The surface this nanobody covers is a largely helical face of a globin from Alphaproteobacteria, where hydrophobic side chains lie among many acidic ones.

Target: MDGALIEETFELAAELCEDLTPLVYARLFARHPDMEALFCMDPDQQVRGEMLSQVIRAMLDFVGNRQYGANLILSESMNHEGYGVSPAVFGTFFGVVAETLRDVLGQAWTPGIAGAWRELLEALEACVVDPTRS

Starting nanobody: QVQLQESGGGLVQAGGSLRLSCAASGIFKDVIFAAWYRQTPGKQRERIAIIFIFIGKKYVDSVKGRFTISRDDAKNTMYLQMNSLIPEDTAVYYCNLLNISGFKLRKFWGRGTQVTVSS

Backbone model:
Amino acid sequence: MDGALIEETFELAAELCEDLTPLVYARLFARHPDMEALFCMDPDQQVRGEMLSQVIRAMLDFVGNRQYGANLILSESMNHEGYGVSPAVFGTFFGVVAETLRDVLGQAWTPGIAGAWRELLEALEACVVDPTRS
Amino acid sequence: QVQLQESGGGLVQAGGSLRLSCAASGIFKDVIFAAWYRQTPGKQRERIAIIFIFIGKKYVDSVKGRFTISRDDAKNTMYLQMNSLIPEDTAVYYCNLLNISGFKLRKFWGRGTQVTVSS
Repeated sequence: MDGALIEETFELAAELCEDLTPLVYARLFARHPDMEALFCMDPDQQVRGEMLSQVIRAMLDFVGNRQYGANLILSESMNHEGYGVSPAVFGTFFGVVAETLRDVLGQAWTPGIAGAWRELLEALEACVVDPTRS
Repeated sequence: QVQLQESGGGLVQAGGSLRLSCAASGIFKDVIFAAWYRQTPGKQRERIAIIFIFIGKKYVDSVKGRFTISRDDAKNTMYLQMNSLIPEDTAVYYCNLLNISGFKLRKFWGRGTQVTVSS
């Protein structure tokens, strides 16, 4: 997995966008309208900000510490259950962040970056998704 | 809210060394990357060194081997050690960081510190 391309994505996004947070949550709520209700009891938007911070931190830790990233992802998922967000829903954030970054980067979202993100998302899903059939 | 303050600039003879500091008022554990830029008169700012949280450090060729970026998370401070200085290093040096804290993924800039290298 090309971790340098993942970190360069954030560097490029920072040149093109001052604040990713509203873009990420607009996309999240458009995709999962039921999640907006989970934040209606969050008057200072603390849960919203904390979740995004932990998602991005988990991605970067996974990229940097490949052999230990799965344990970090599981730990962050358990922290979010205290906010009423299941591990499977927490994992959905990874895709939403990637899609938001793709839109921000536009033409800077090269085939190399797209491939690196696809591989990262597949690996992250393996760490978070509940395999039960119900 | 993050505020950045650079220090350590000044006048130095060619061949000398300086250590710049960038003190942040925010929590450094939430920083995705921190970087040093410089600006010479009549030119745009140039990123010369960057430190990412996990994959390491990168430098432009003109400073490779002479400058070292580092961070001290306990002090919320980033450093630039500048060795073997040459007159072409004369510039205003700025620190920059990308922080994720609370609701924001935001870039912050310091006010800059002047470095002047005399021959």

Numbering runs sequentially along each chain, not by an antibody scheme. All structures, and all verdicts on whether binding rises, falls or holds, are computed rather than measured.

Initially, nanobody CDR1 and CDR2 cover target Glu7, Phe10, Glu11 and Leu60, while CDR3 reaches toward target Leu20 and Ile56. Each candidate is compared with the working design, the best so far, and its replacements are kept only where stated.

The CDR1 replacement p.Asp30Trp is predicted to destabilize the complex. Asp30 forms a salt bridge with target Arg57, which tryptophan cannot supply. No reliable pose emerges, so that explanation is tentative.

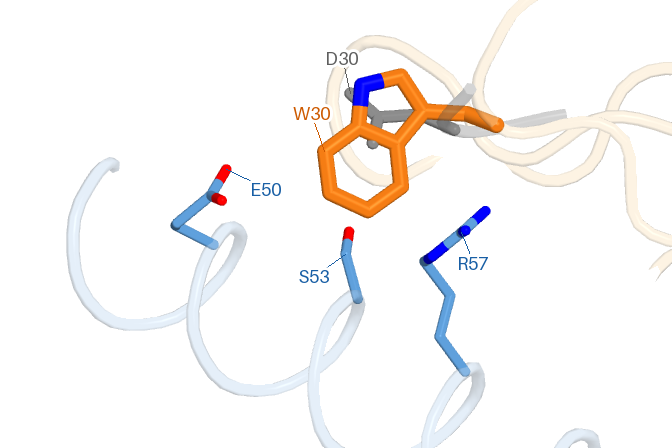
Replacement p.Asp30Trp near target Glu50, Ser53 and Arg57, with the old side chain gray, the new one orange and target residues blue. Throughout, dashed lines are the polar contacts of just the one model drawn; some don't hold up in repeat predictions, and the text doesn't count them.

Candidate p.Phe52Trp + p.Phe54Leu + p.Ile100Gln scores below the working design. The original residues rest on target Glu7, Leu60 and Ile56, respectively. With three packing sites altered and the pose uncertain, no single cause stands out.

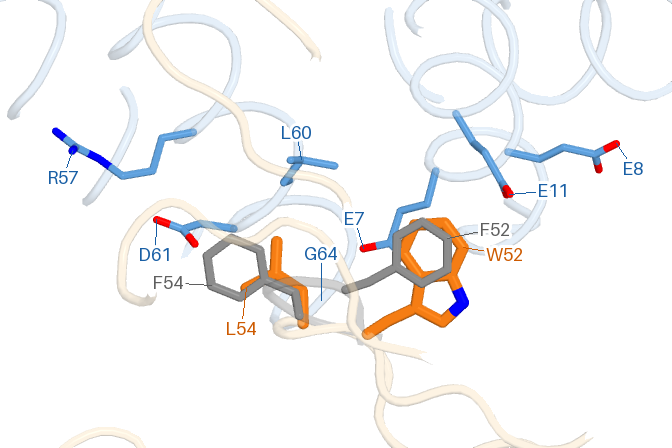
Replacements p.Phe52Trp and p.Phe54Leu near target Glu7, Glu11 and Leu60.

On its own, p.Phe52Asp in CDR2 is expected to destabilize the complex. The pose is again unreliable, but swapping a ring that lies against target Glu7 for a carboxylate plausibly brings repulsion.

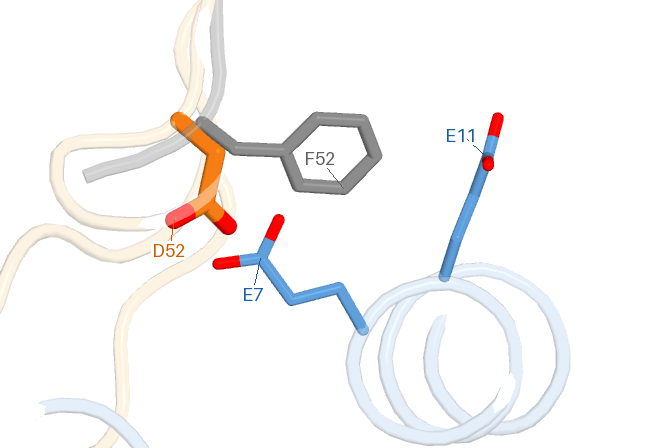
Replacement p.Phe52Asp, overlaid on the earlier pose, beside target Glu7 and Glu11.

With p.Phe33Leu + p.Lys104Gly + p.Leu105Glu, the score falls and no trustworthy pose results. The candidate shrinks a CDR1 contact with target Glu11 and Ala14, removes a salt bridge to target Asp19, and puts charge where leucine meets target Leu20. Any of these could matter.

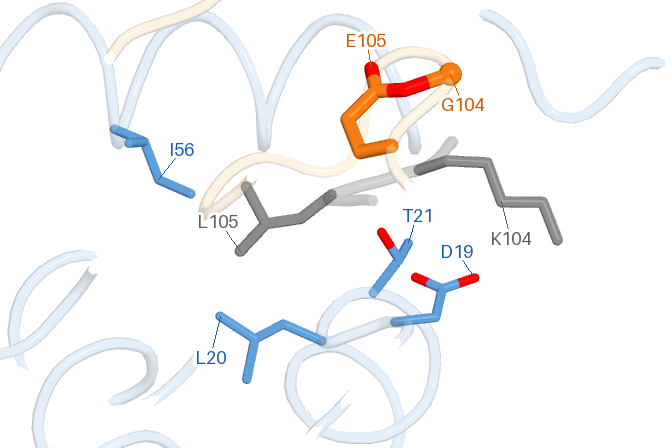
Replacements p.Lys104Gly and p.Leu105Glu, overlaid on the earlier pose, near target Asp19 and Leu20.

In CDR3, p.Ile100Tyr scores below the working design. Isoleucine nestles against target Ser53 and Ile56. A long aromatic side chain may not fit there, though the model is too uncertain to show this.

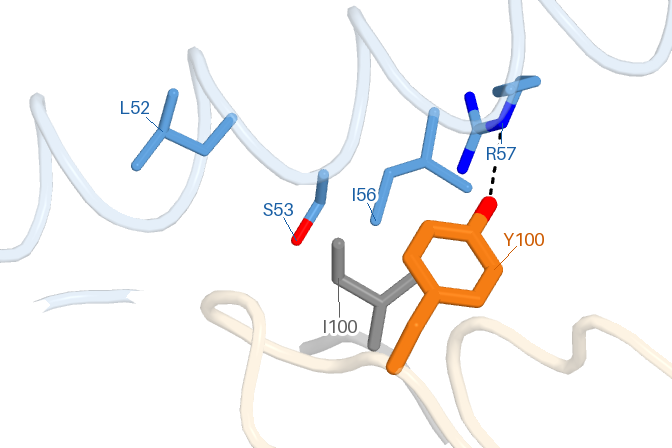
Replacement p.Ile100Tyr beside target Ser53, Ile56 and Arg57.

Candidate p.Ile55Arg + p.Leu105Phe scores about level with the working design. In a shifted pose, Phe105 extends leucine's contact with target Leu20 to Phe10, Ala13 and Ala14, and forms a backbone hydrogen bond with target Glu18. Arg55 touches target Gly64 but gives up isoleucine's hold on target Ala4 and Glu7. Gain and loss may cancel.

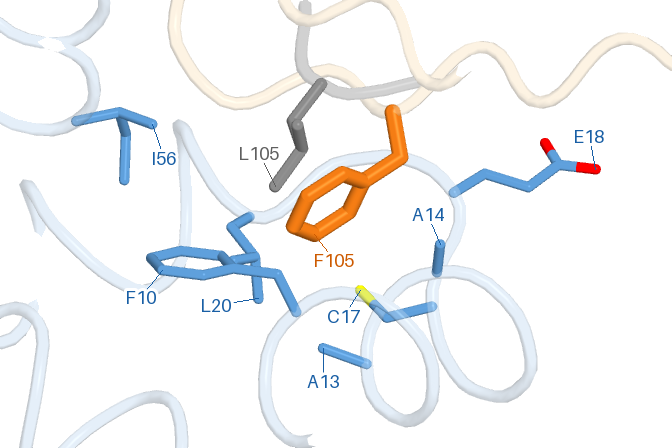
Replacement p.Leu105Phe among target Phe10, Ala13, Ala14 and Leu20.

The CDR3 replacement p.Phe103Gly is predicted to stabilize the complex greatly, and is kept. Phenylalanine lies across target Asp44, Gln45, Gln46, Arg48 and Gly49, with a backbone hydrogen bond to target Thr21. Glycine instead hydrogen-bonds to the backbones of target Leu20 and Gly49 and to target Ser53, while nanobody Gly102 takes over the Thr21 bond. Losing the side chain apparently lets the loop settle close enough to bind through its main chain.

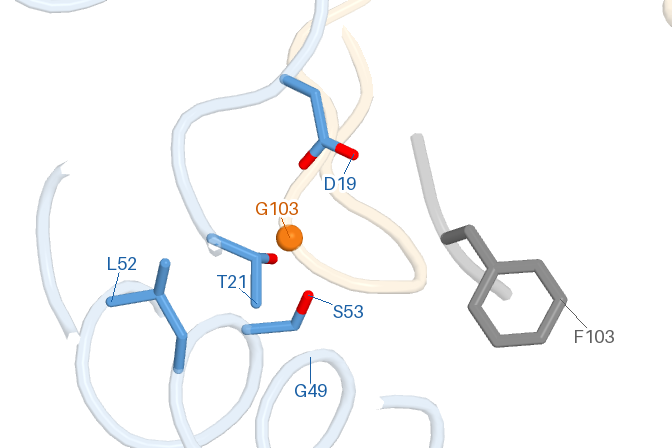
Replacement p.Phe103Gly, with the old nanobody overlaid on the new pose, near target Thr21, Gly49 and Ser53.

Next, p.Gly56Arg + p.Leu98Ile + p.Leu105Phe scores above the working design and replaces it. Arg56 gives CDR2 new packing and a hydrogen bond at target Ala4. Phe105 covers target Ala13, Ala14 and Leu20 and adds the backbone bond to target Glu18. Ile98 withdraws from target Phe10 and Glu11, while nanobody Lys58 gains a salt bridge to Glu11. The credit cannot be divided.

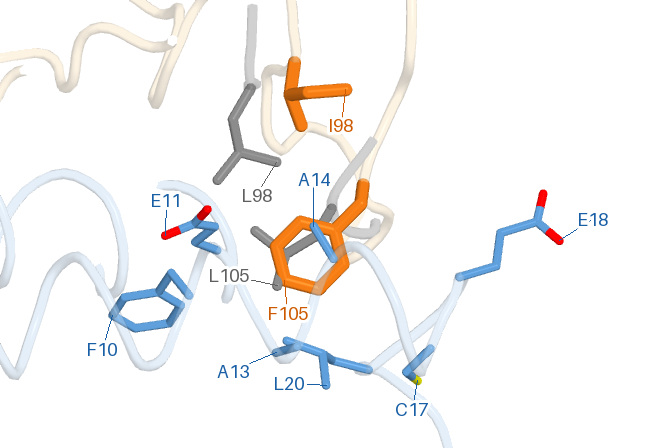
Replacements p.Leu98Ile and p.Leu105Phe near target Phe10, Ala14, Glu18 and Leu20.

For p.Lys57Thr + p.Ile98Val the prediction is a more stable complex, and both are carried forward. Nanobody position 57 has no lasting target contact either way, and position 98 still only grazes target Ala14. The contacts leave this gain unexplained.

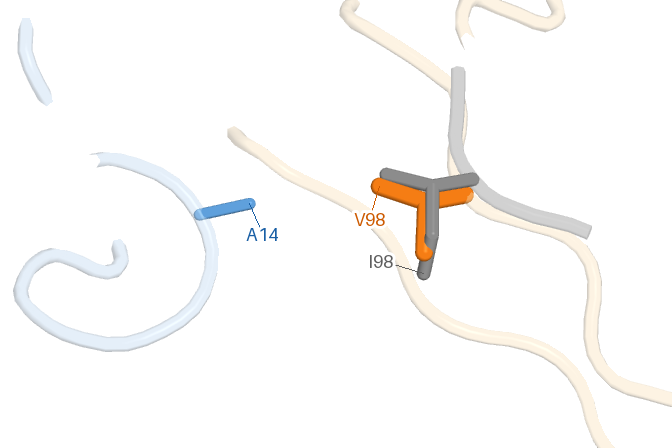
Replacement p.Ile98Val beside target Ala14.

Candidate p.Ala34Leu + p.Ile55Gly + p.Gly103Phe is predicted to destabilize the complex. Position 34 stays off the interface, while Gly55 loses isoleucine's contacts with target Gly3, Glu7, Val63 and Gly64. Phe103 finds hydrophobic partners, including target Val24 and Leu52, but forfeits the bonds to target Gly49 and Ser53. This fits the earlier preference for glycine there, although the loss at 55 may contribute.

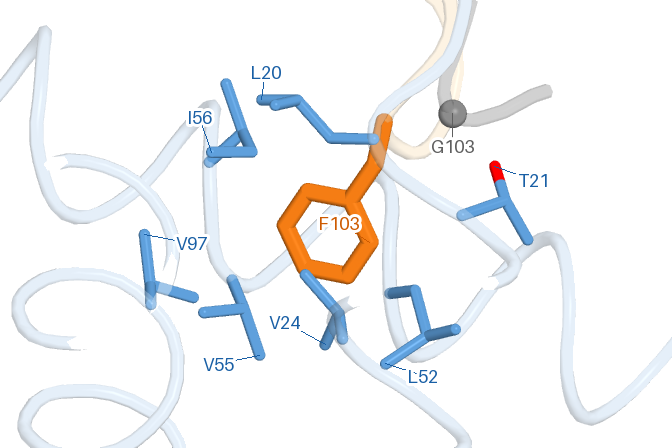
Replacement p.Gly103Phe among target Leu20, Val24, Leu52 and Val97.

The pair p.Lys29Asp + p.Ser101Ile scores below the working design. Position 29 makes no stable contact, and either residue at 101 merely brushes target Ser53. The cost may be indirect: nanobody Ile55 loses its backbone bond to target Glu7, even as nanobody Arg56 gains a salt bridge there.

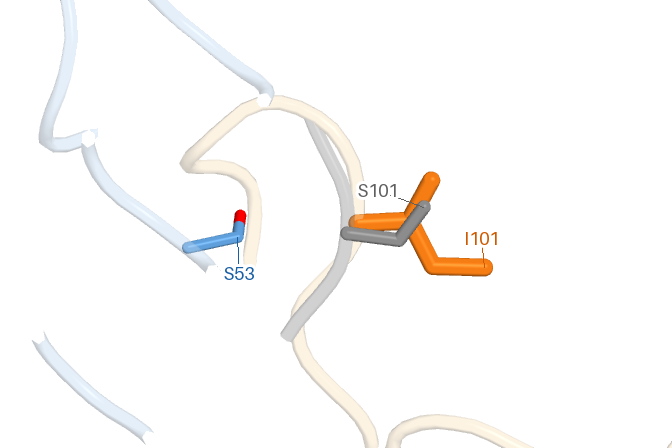
Replacement p.Ser101Ile beside target Ser53.

A large predicted destabilization follows p.Phe52Trp + p.Gly102Ser + p.Phe105Leu. Trp52 keeps contact with target Glu7 but loses Glu11, and nanobody Ile55 again drops its Glu7 bond. Ser102 adds a hydrogen bond to target Glu50, and Leu105 retains phenylalanine's partners. The smaller side chain may cover them less well, but the contacts hardly account for so steep a fall.

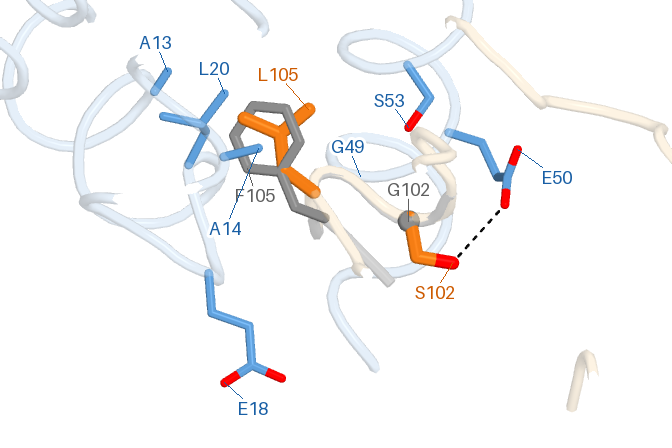
Replacements p.Gly102Ser and p.Phe105Leu near target Ala14, Leu20, Glu50 and Ser53.

In CDR2, p.Phe52Ser + p.Ile53Lys + p.Phe54Ala is predicted to stabilize the complex, and becomes the working design. Ser52 hydrogen-bonds to target Glu7 where phenylalanine only leaned on it, a pairing that should suit a neutral hydroxyl better than the aspartate tried earlier. Lys53 skims target Asn65, and Ala54 keeps only target Gly64 from the ring's broader footprint. Nanobody Phe33 now reaches target Glu7 and Phe10, perhaps because two neighboring rings are gone.

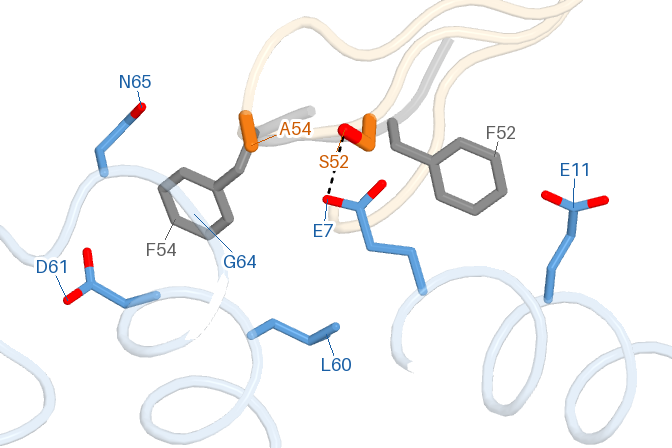
Replacements p.Phe52Ser and p.Phe54Ala near target Glu7, Leu60 and Gly64.

Candidate p.Ser101Glu + p.Lys104Asn + p.Phe105Ile scores far below the working design. Ile105 loses the ring's contact with target Phe10. Asn104 still touches target Asp19 but lacks a complementary charge. Glu101 stays marginal, yet brings an acid near target Glu50, to which nanobody Gly102 no longer bonds. Packing and charge may both suffer.

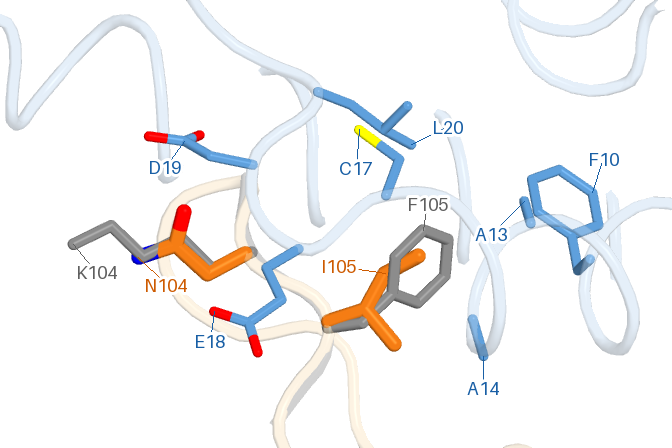
Replacements p.Lys104Asn and p.Phe105Ile near target Phe10, Asp19 and Leu20.

The modelled complex is less stable with p.Arg56Asn + p.Ile100Val + p.Ser101Thr. Nanobody Arg56 packs along target Gly3, Ala4 and Glu7, forms a salt bridge with Glu7 and bonds to the backbone of target Val63. Asparagine manages just a hydrogen bond to Glu7. Val100 and Thr101 keep their predecessors' contacts, so arginine's lost reach and charge are the likeliest cause.

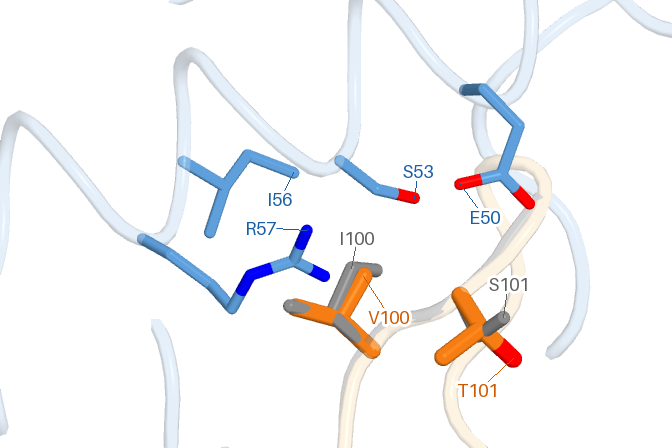
Replacements p.Ile100Val and p.Ser101Thr near target Ser53, Ile56 and Arg57.

Candidate p.Ile50Leu + p.Lys53Arg + p.Val98Leu leaves predicted stability essentially unchanged. Leu50 keeps the contact with target Glu11, and Leu98 sits more fully against target Ala14. Arg53 reaches target Leu60 and forms a salt bridge with target Asp61, but approaches the like-charged target Arg57, which may offset the benefit.

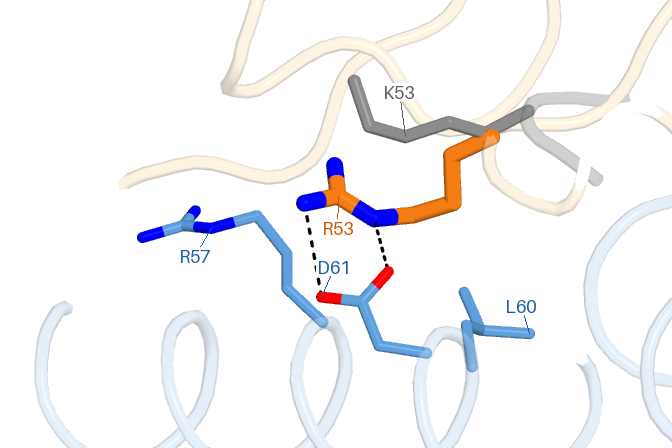
Replacement p.Lys53Arg beside target Arg57, Leu60 and Asp61.

With p.Phe33Ser + p.Lys104Arg + p.Phe105Asp, the complex is predicted to be sharply destabilized. Ser33 retains only target Glu11, and Asp105 abandons the hydrophobic patch, hardly touching target Glu18. Arg104 stays on target Asp19, but the pose shifts. Removing both rings from target Phe10 probably explains much of the loss.

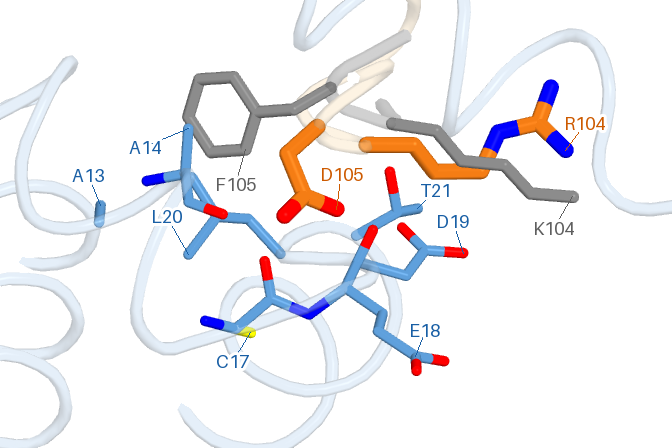
Replacements p.Lys104Arg and p.Phe105Asp near target Ala14, Glu18, Asp19 and Leu20.

The best design scores far above the start and has a confidently modelled interface. It carries p.Phe52Ser + p.Ile53Lys + p.Phe54Ala + p.Gly56Arg + p.Lys57Thr + p.Leu98Val + p.Phe103Gly + p.Leu105Phe.

Final nanobody: QVQLQESGGGLVQAGGSLRLSCAASGIFKDVIFAAWYRQTPGKQRERIAIISKAIRTKYVDSVKGRFTISRDDAKNTMYLQMNSLIPEDTAVYYCNLVNISGGKFRKFWGRGTQVTVSS

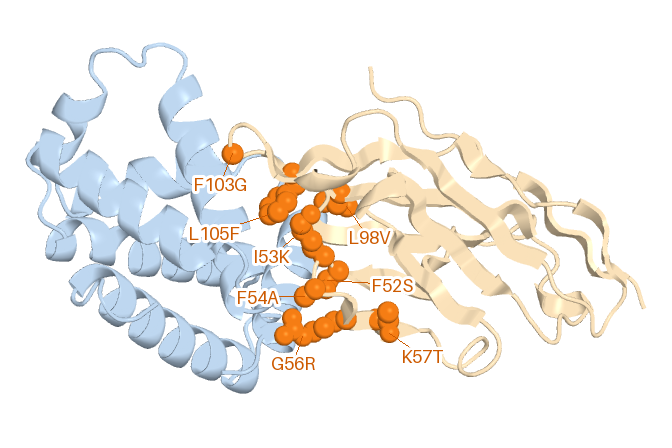
The final complex, with the target pale blue, the nanobody pale orange and side chains that differ from the start as orange spheres.

For this globin, the predictions favor a CDR3 that lies close to the surface. Nanobody Gly103, the clearest single gain, joins Gly102 in making backbone bonds around target Leu20, Thr21, Gly49 and Ser53. Beside them, the models favor aliphatic nanobody Ile100 on target Ile56, and nanobody rings at 33 and 105 over the patch formed by target Phe10, Ala13, Ala14 and Leu20.

The acidic rim appears to want hydrogen-bond donors and positive charge: nanobody Ser52 and Arg56 for target Glu7, nanobody Arg47 and Lys58 for target Glu11, and nanobody Lys107 for target Glu15. Nanobody Asp30 also seems worth keeping. The predictions argue against bulk at nanobody position 103, tyrosine at 100, an acid or tryptophan at 52, and smaller or acidic residues at 105, although the evidence on tryptophan and position 105 comes only from combined replacements.